Engineer: The target is a viral head-tail joining protein, with this sequence: MSIFTDAQRKTTEKIQQYGGALRVVRTSPVDEVTGTGGVDTIVGSGKAIQTEYSTRAIDGDKIKVGDKRLLVEASVVLQEDDKVQFAGKIWTVKRIEELNLDGNTRIFAKVQVRA

The starting nanobody, numbered sequentially along its chain, is: QVQLQESGGGLVQAGESLRLSCAASGGTLSSYTVGWFRQAPGKEREFVASINWSSGKIYAMDFVKGRFTISRDNSKNTLYLQMNSLKPEDTAVYYCAAVTGKSGAFEAKDYDYWGQGTQVTVSS

Backbone model:
């Protein structure tokens, strides 16, 4: 086990211990079998810890009032413009910043979300 | 206070279909999100799908894609779950549940009102 794999495991344990449930919601493409499209589907789950942006960081453009930062465990796969359910609300993912110290091992992600 | 009663469960063969119903009484569902959960033996209740009654907004778990369809009939105050291409792993007690004022309620603990459940058993 590398020191980065050990860091990933320890970080995941802390997020799972102190974090809240997070669900990944993605609008599905048109389903060939049913002929339907645009259904919001829960495609993943995990844990996250919510933090706040400082008032200095809020610029009204990239980071807006009410935006939150989530520290998301490494097992959760997210894309910009996905939705997440967290803390009783549905949020849109605006930015994903992965912590990856060796270029190969994702340790966790810092995720900007907007209601 | 809304009261929920499931029906339509039973024993079926793999590949067959069932339609579950959840009739509401004691009030309208218009301010509710209403959904289906299932609980297989030895497992926790698992979210299946939900619908916001007024807006019609649907959320569904990925495992039901292409097989299960949630719907509602406002005139009958009734929620439905059409289950096609049933598999033995779909065997569970299916519960109807409701909550006010939430969208994206995906956990059993998010829901305030529950039916008593209907058993679905799928034999191979």
């Amino acid at each position: 086990m590398s020191i980065f794999t050990d860091a990933q495991r320890k970080t995941t344990e802390k997020i799972q211990q102190y974090g809240g449930a997070l669900r990944v919601v993605r609008t599905s493409p048109v389903d060939e079998v049913t002929g339907t499209g645009g259904v919001d589907t829960i495609v993943g789950s995990g844990k996250a810890i919510q933090t706040e942006y400082s008032t200095r960081a809020i610029d009204g453009d990239k980071i807006k009032v009410g935006d939150k930062r989530l520290l998301v465990e490494a097992s959760v796969v997210l894309q910009e413009d996905d939705k997440v359910q967290f803390a009783g609300k549905i949020w849109t993912v605006k930015r994903i910043e992965e912590l990856n110290l060796d270029g190969n091992t994702r340790i966790f992600a810092k995720v900007q979300v907007r209601a | 206070q809304v009261q929920l009663q499931e029906s339509g469960g039973g024993l079926v063969q793999a590949g067959e279909s069932l339609r579950l119903s959840c009739a509401a009484s004691g009030g309208t569902l218009s301010s509710y999100t209403v959904g289906w959960f299932r609980q297989a033996p030895g497992k926790e209740r698992e979210f299946v799908a939900s619908i916001n009654w007024s807006s019609g907004k649907i959320y569904a778990m990925d495992f039901v894609k292409g097989r299960f369809t949630i719907s509602r009939d406002n005139s009958k105050n009734t929620l439905y779950l059409q289950m096609n291409s049933l598999k033995p792993e779909d065997t569970a007690v299916y519960y109807c549940a409701a909550v006010t004022g939430k969208s994206g309620a995906f956990e059993a603990k998010d829901y305030d009102y529950w039916g008593q459940g209907t058993q679905v058993t799928v034999s191979s």

Analyst: All structures and binding outcomes here are computed predictions, not measurements.

Engineer: The first candidate makes Lys57Asn and Gly104Leu in the binder. Lys57, in CDR2, forms a salt bridge with target Asp40 and lies near target Lys83; Gly104, in CDR3, grazes target Gln85 and Ile90. Does it gain or lose affinity?

Analyst: It loses a great deal of predicted affinity, and no reliable complex emerges. Asparagine cannot keep the salt bridge, but either substitution could be responsible.

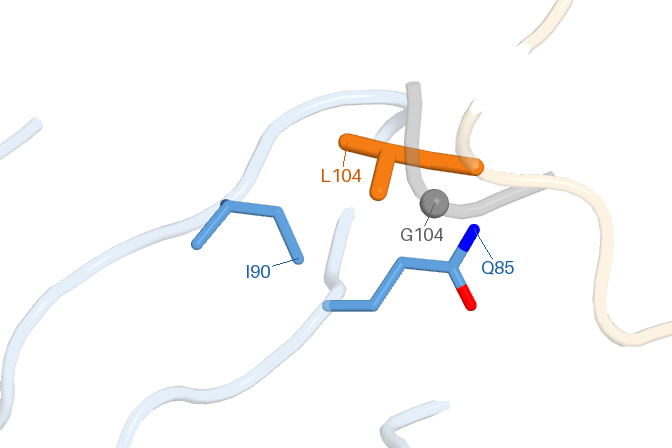
Binder Gly104Leu is shown near target Gln85 and Ile90, with the old residue gray, the new one orange and target residues blue. These views use one predicted model apiece and draw its polar contacts as dashes; only those that persist from model to model count as bonds in the text.

Engineer: Phe106, in CDR3, packs against target Arg23, Val25, Ile42, Gln85 and Ile90, and hydrogen-bonds to Arg23 through its backbone. Which way would Phe106Trp move binding?

Analyst: Sharply downward, in the prediction, with no dependable pose. The larger double ring may not fit among those five neighbors.

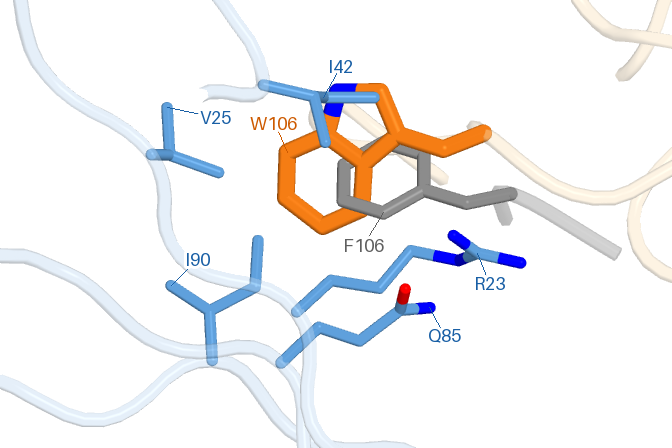
Binder Phe106Trp is shown with target Arg23, Val25, Ile42, Gln85 and Ile90.

Engineer: Ile58, in CDR2, only brushes target Val39 and Asp40. Does Ile58Arg weaken or strengthen the association?

Analyst: It is predicted to strengthen it, and this candidate becomes the template for further substitutions. Arg58 packs against Val39, hydrogen-bonds to the backbone of target Gly37, and pairs its own backbone with that of Asp40. Its long side chain probably helps by lying along the target strand and reaching the adjoining loop.

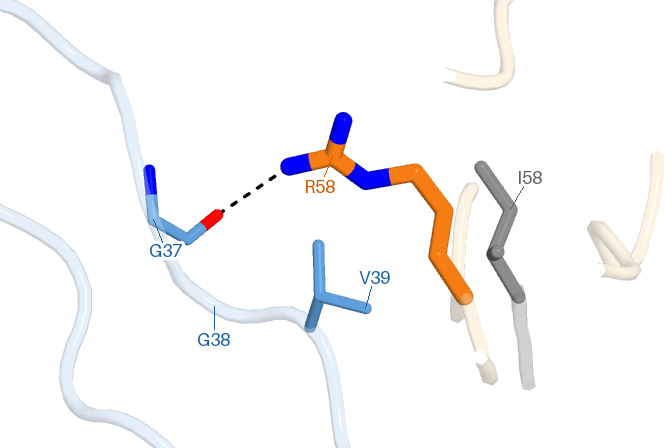
Binder Ile58Arg is shown with target Gly37, Gly38 and Val39.

Engineer: How does Ser103Gln with Phe106Gly rank against that template? Ser103, in CDR3, skims target Gly88 and Ile90, while Phe106 sits among its five target neighbors.

Analyst: Far below it in predicted binding, without a credible pose. Glycine removes the whole ring and loosens the loop, a plausible cause, though Gln103 may contribute.

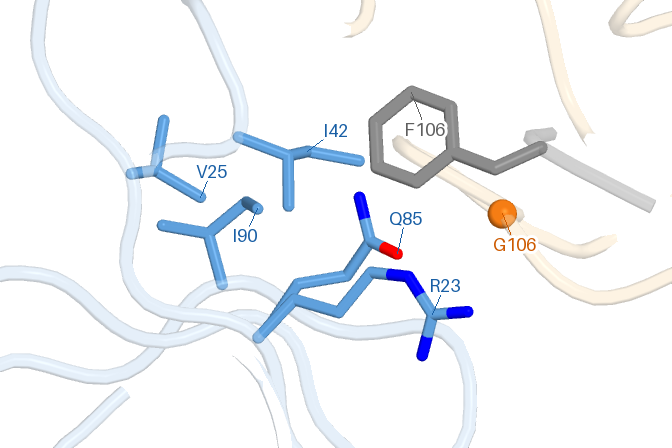
Binder Phe106Gly is shown with target Arg23, Val25, Ile42, Gln85 and Ile90.

Engineer: Can Arg58Val with Phe106Leu out-bind the template? Arg58 touches target Gly37, Val39 and Asp40, and Phe106 covers the patch around target Ile42.

Analyst: No, it is predicted to fall far short, and its placement is uncertain. Both new side chains are hydrophobic, but valine lacks arginine's reach and leucine lacks a flat ring. Their effects cannot be separated.

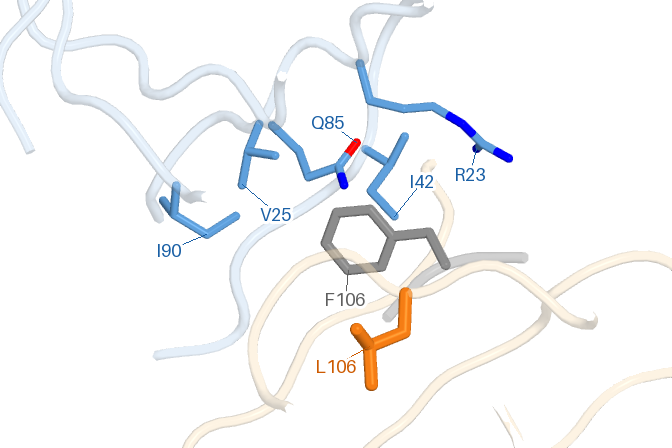
Binder Phe106Leu is laid onto the template's pose beside target Arg23, Val25, Ile42, Gln85 and Ile90.

Engineer: Arg58Asn with Ser103Gln replaces the arginine lying along target Val39 and the serine near target Gly88. Is affinity gained or lost?

Analyst: Much is lost, by prediction, and no trustworthy complex forms. Asparagine may be too short to stand in for arginine. Gln103 has now appeared in two unfavorable candidates, but never alone.

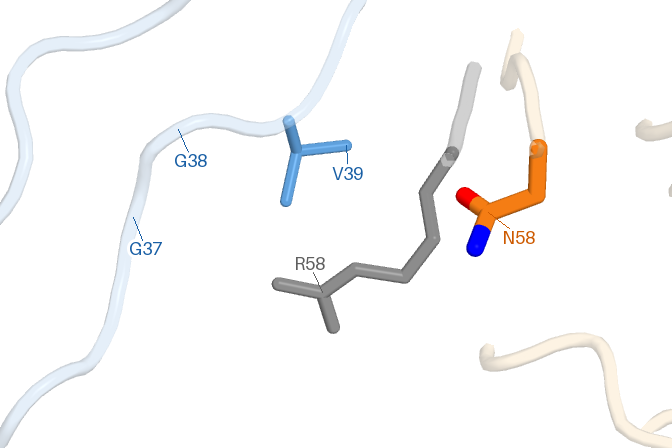
Binder Arg58Asn is shown with target Gly37, Gly38 and Val39.

Engineer: Where does Arg58Ile with Gly104Pro take binding? Arg58 reaches target Gly37, and Gly104 has only faint contact with target Gln85 and Ile90.

Analyst: Downward, in the model, though a pose survives. Ile58 keeps the Val39 packing and the backbone bond to Asp40, but gives up the Gly37 hydrogen bond. Pro104 packs against Ile90, and binder Lys57 no longer sits near target Lys83. Undoing the helpful arginine could explain the drop, so proline's own effect is unclear.

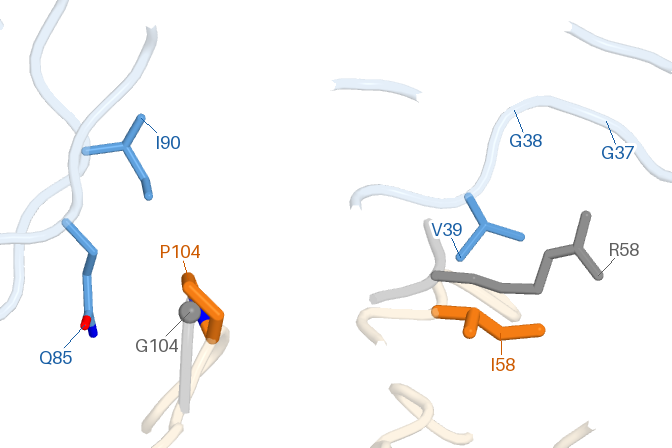
Binder Arg58Ile and Gly104Pro are shown with target Gly37, Gly38, Val39, Gln85 and Ile90.

Engineer: Tyr59, in CDR2, rests against target Val25 and Asp40. Does Tyr59Arg strengthen or weaken the association?

Analyst: It greatly weakens the modelled association, leaving no reliable pose. An acidic neighbor might seem to invite arginine, but the ring's broad packing surface probably matters more than an added charge.

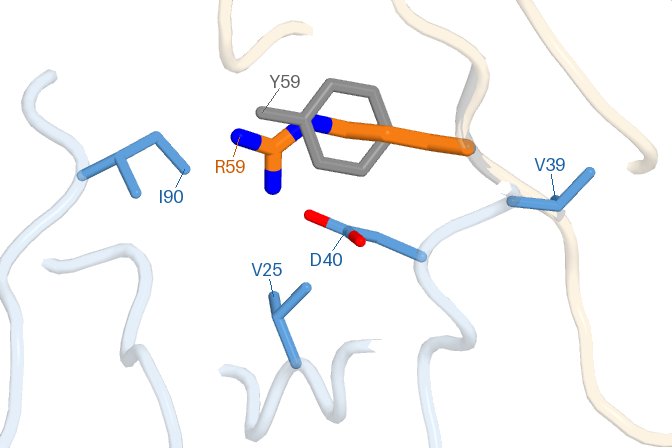
Binder Tyr59Arg is laid onto the template's pose beside target Val25, Val39, Asp40 and Ile90.

Engineer: Phe106His puts a different ring where phenylalanine meets target Arg23, Val25, Ile42, Gln85 and Ile90. Where does it rank?

Analyst: Far below the template in predicted binding, with no convincing complex. Histidine is smaller and more polar, so it likely suits the valine and isoleucines poorly.

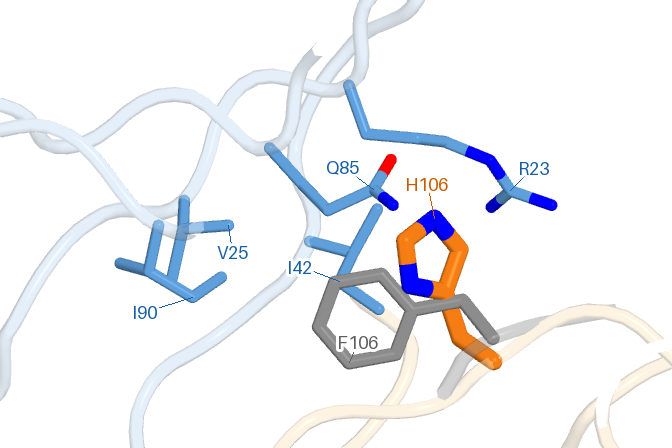
Binder Phe106His is laid onto the template's pose beside target Arg23, Val25, Ile42, Gln85 and Ile90.

Engineer: That same phenylalanine lies against the positively charged target Arg23. Can Phe106Glu out-bind the template?

Analyst: No, the prediction puts it far behind, without a settled pose. Binder Glu107 already pairs with Arg23, and a second carboxylate would probably be costly to bury among hydrophobic side chains.

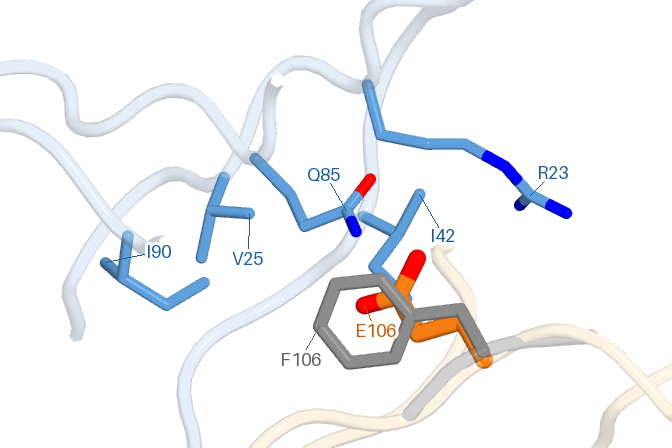
Binder Phe106Glu is laid onto the template's pose beside target Arg23, Val25, Ile42, Gln85 and Ile90.

Engineer: Gly104Ile comes with Lys109Tyr, both in CDR3. Gly104 grazes target Gln85 and Ile90, and Lys109 has no lasting target contact. Does affinity rise or fall?

Analyst: Predicted affinity rises, and both substitutions enter the template. Ile104 packs against Gln85 and Ile90, while Tyr109 just brushes target Ala21. Binder Glu107 also gains packing on Ala21, and binder Lys57 is no longer close to the like-charged target Lys83. Filling the space beside Ile90 plausibly helps, but neither substitution is tested alone.

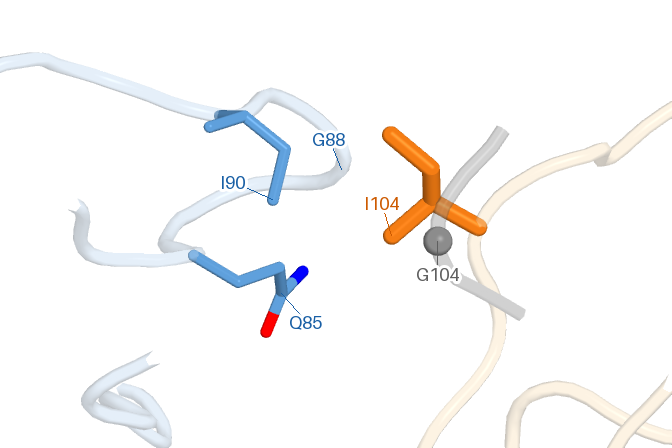
Binder Gly104Ile is shown with target Gln85, Gly88 and Ile90.

Engineer: In this template, Arg58 contacts target Val39 and Asp40, and Phe106 packs against target Arg23, Ile42 and Gln85. Which way does Arg58His with Phe106Glu move binding?

Analyst: Steeply downward, as modelled, with no dependable placement. Glu106 alone was enough for such a loss earlier, so this says little about His58.

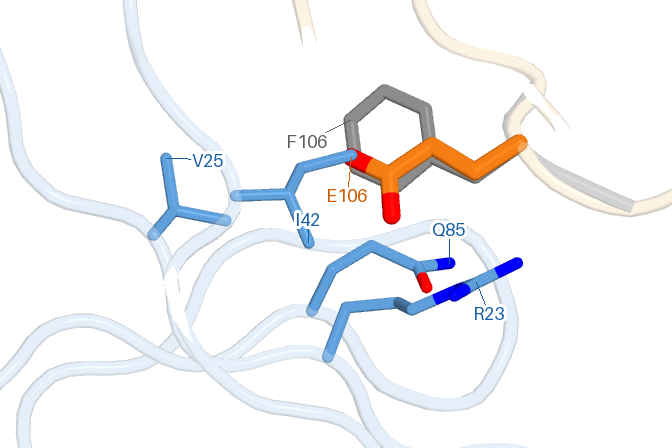
Binder Phe106Glu is laid onto the template's pose beside target Arg23, Val25, Ile42 and Gln85.

Engineer: Glu107, in CDR3, forms a salt bridge with target Arg23 and packs against target Ala21. Does Glu107Met weaken or strengthen the association?

Analyst: It is expected to weaken it severely, and no credible pose remains. Methionine offers similar length without the charge, which suggests that the salt bridge matters.

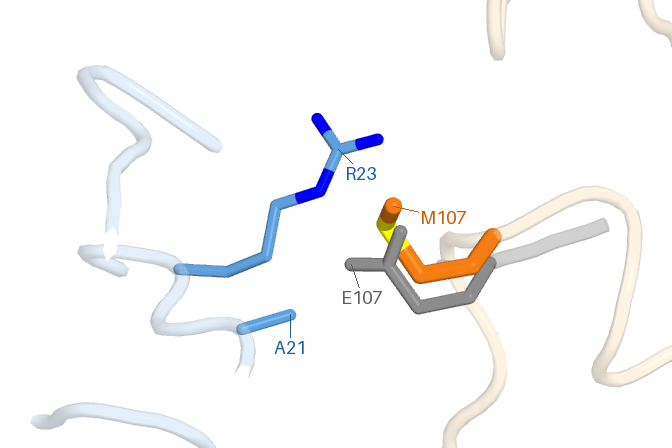
Binder Glu107Met is shown with target Ala21 and Arg23.

Engineer: How does Tyr59Gly with Ile104Tyr rank? Tyr59 lies against target Val25 and Asp40, and Ile104 against target Gln85 and Ile90.

Analyst: Far below the template in predicted binding, although it still takes a pose. Gly59 loses Val25 and scarcely reaches Asp40; Tyr104 keeps Ile90 but loses Gln85. Packing thins at both sites, and either loss could account for the fall.

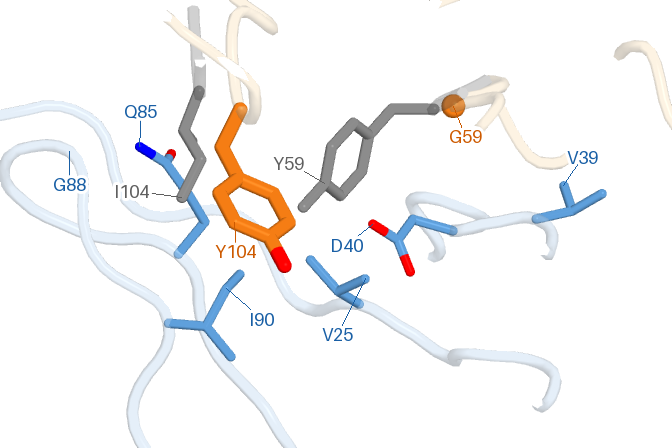
Binder Ile104Tyr and Tyr59Gly are shown with target Val25, Val39, Asp40, Gln85, Gly88 and Ile90.

Engineer: Phe106Tyr with Glu107Asp alters two residues that meet target Arg23, one by packing and one by charge. Can it out-bind the template?

Analyst: No, it is predicted to fall well short, with no reliable complex. Both substitutions are conservative, yet the added hydroxyl may not fit, or the shorter acid may not reach Arg23.

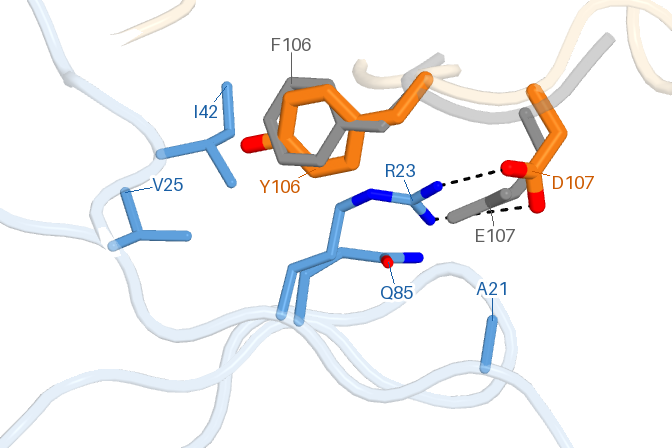
Binder Phe106Tyr and Glu107Asp are shown with target Ala21, Arg23, Val25, Ile42 and Gln85.

Engineer: Ile104 packs against target Gln85 and Ile90, while its CDR3 neighbor Ala105 has no consistent target contact. Does Ile104Val with Ala105Arg gain or lose affinity?

Analyst: It gains predicted affinity and becomes the template. Val104 keeps both packing contacts, and its backbone now hydrogen-bonds to Gln85 and to the backbone of target Gly88. Arg105 and binder Ser103 pack against Gly88, and binder Tyr59 reaches Ile90, though Phe106 gives up its backbone bond to target Arg23. The smaller valine may let the loop settle closer, but the credit belongs to the pair.

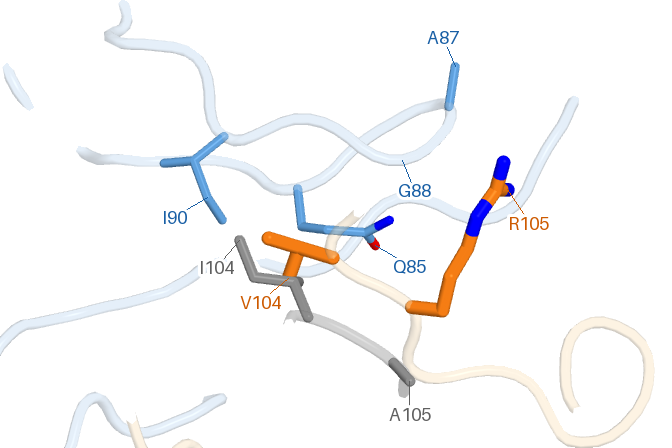
Binder Ile104Val and Ala105Arg are shown with target Gln85, Ala87, Gly88 and Ile90.

Engineer: Arg58 still lies along target Val39 and Asp40, and Phe106 against target Arg23, Ile42 and Gln85. In what direction does Arg58Ile with Phe106Trp move binding?

Analyst: Far downward, by prediction, with no trustworthy pose. Each residue was already disfavored on its own, and the adjusted CDR3 apparently does not compensate.

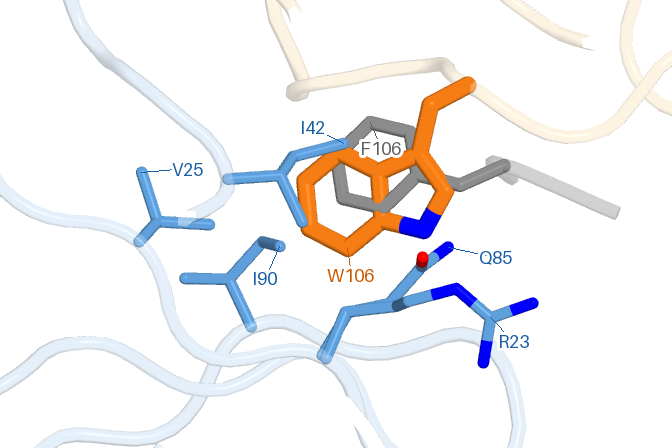
Binder Phe106Trp is shown with target Arg23, Val25, Ile42, Gln85 and Ile90.

Engineer: Tyr59 now touches target Val25, Asp40 and Ile90, and Arg105 rests on target Gly88. Does Tyr59Arg with Arg105Ile strengthen or weaken the association?

Analyst: The computed association is much weaker, and its geometry is uncertain. Arg59 alone caused a similar loss, so Ile105 cannot be judged.

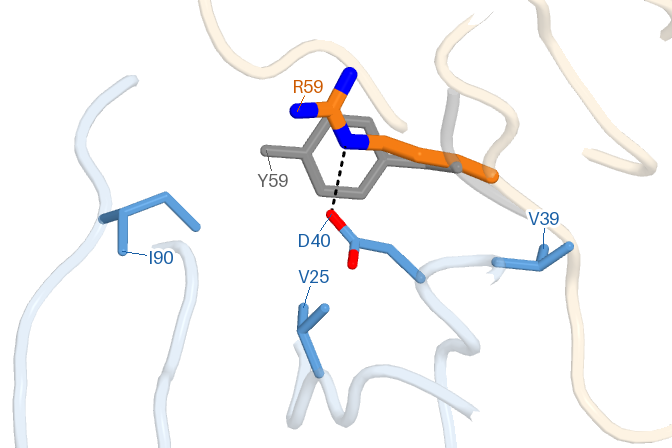
Binder Tyr59Arg is shown with target Val25, Val39, Asp40 and Ile90.

Engineer: Lys57 forms its salt bridge with target Asp40. Where does Lys57Tyr rank against the template?

Analyst: Far below it in predicted binding, without a convincing pose. Tyrosine removes the positive charge, as asparagine did, and this lone substitution points more directly to the value of the salt bridge.

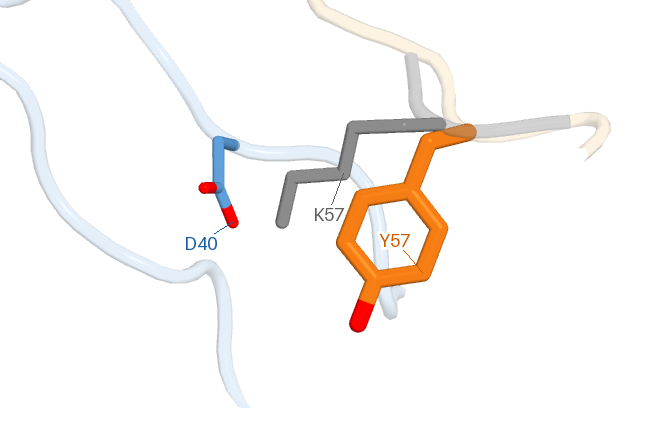
Binder Lys57Tyr is laid onto the template's pose beside target Asp40.

Engineer: Which design is best overall?

Analyst: The one carrying Ile58Arg, Gly104Val, Ala105Arg and Lys109Tyr relative to the start. It is predicted to bind far better than the starting nanobody, with moderate confidence in its interface. Its sequence is: QVQLQESGGGLVQAGESLRLSCAASGGTLSSYTVGWFRQAPGKEREFVASINWSSGKRYAMDFVKGRFTISRDNSKNTLYLQMNSLKPEDTAVYYCAAVTGKSVRFEAYDYDYWGQGTQVTVSS

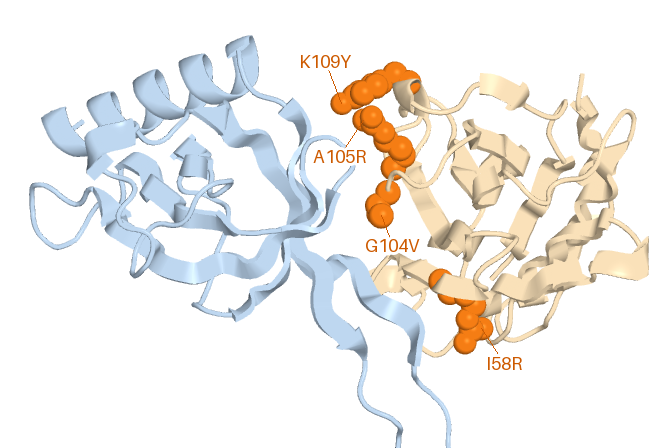
The final complex shows the target in pale blue and the binder in pale orange, with side chains that differ from the start as orange spheres.

Engineer: What does this target want from a binder?

Analyst: The predictions favor backbone pairing along the target strand from Asp40 to Ile42, supplied by binder Arg58, Ala60 and Asp62. Binder Phe47 and Met61 also pack against Ile42, although framework positions 47 and 60 to 62 were never varied.

Around that pairing, they favor two salt bridges, binder Lys57 to target Asp40 and binder Glu107 to target Arg23. They also favor two rings, binder Tyr59 over target Val25 and Ile90, and binder Phe106 against target Arg23, Ile42 and Gln85. Binder position 58 does best with a long arginine along target Val39. A compact, branched hydrophobic residue at binder 104 suits target Gln85 and Ile90, with Arg105 beside target Gly88, though that evidence comes from paired substitutions.

The predictions argue against neutralizing either salt bridge, removing the ring at 59, or making Phe106 larger, smaller or more polar. The modelled gains come from building up positions that had little contact while keeping those anchors intact.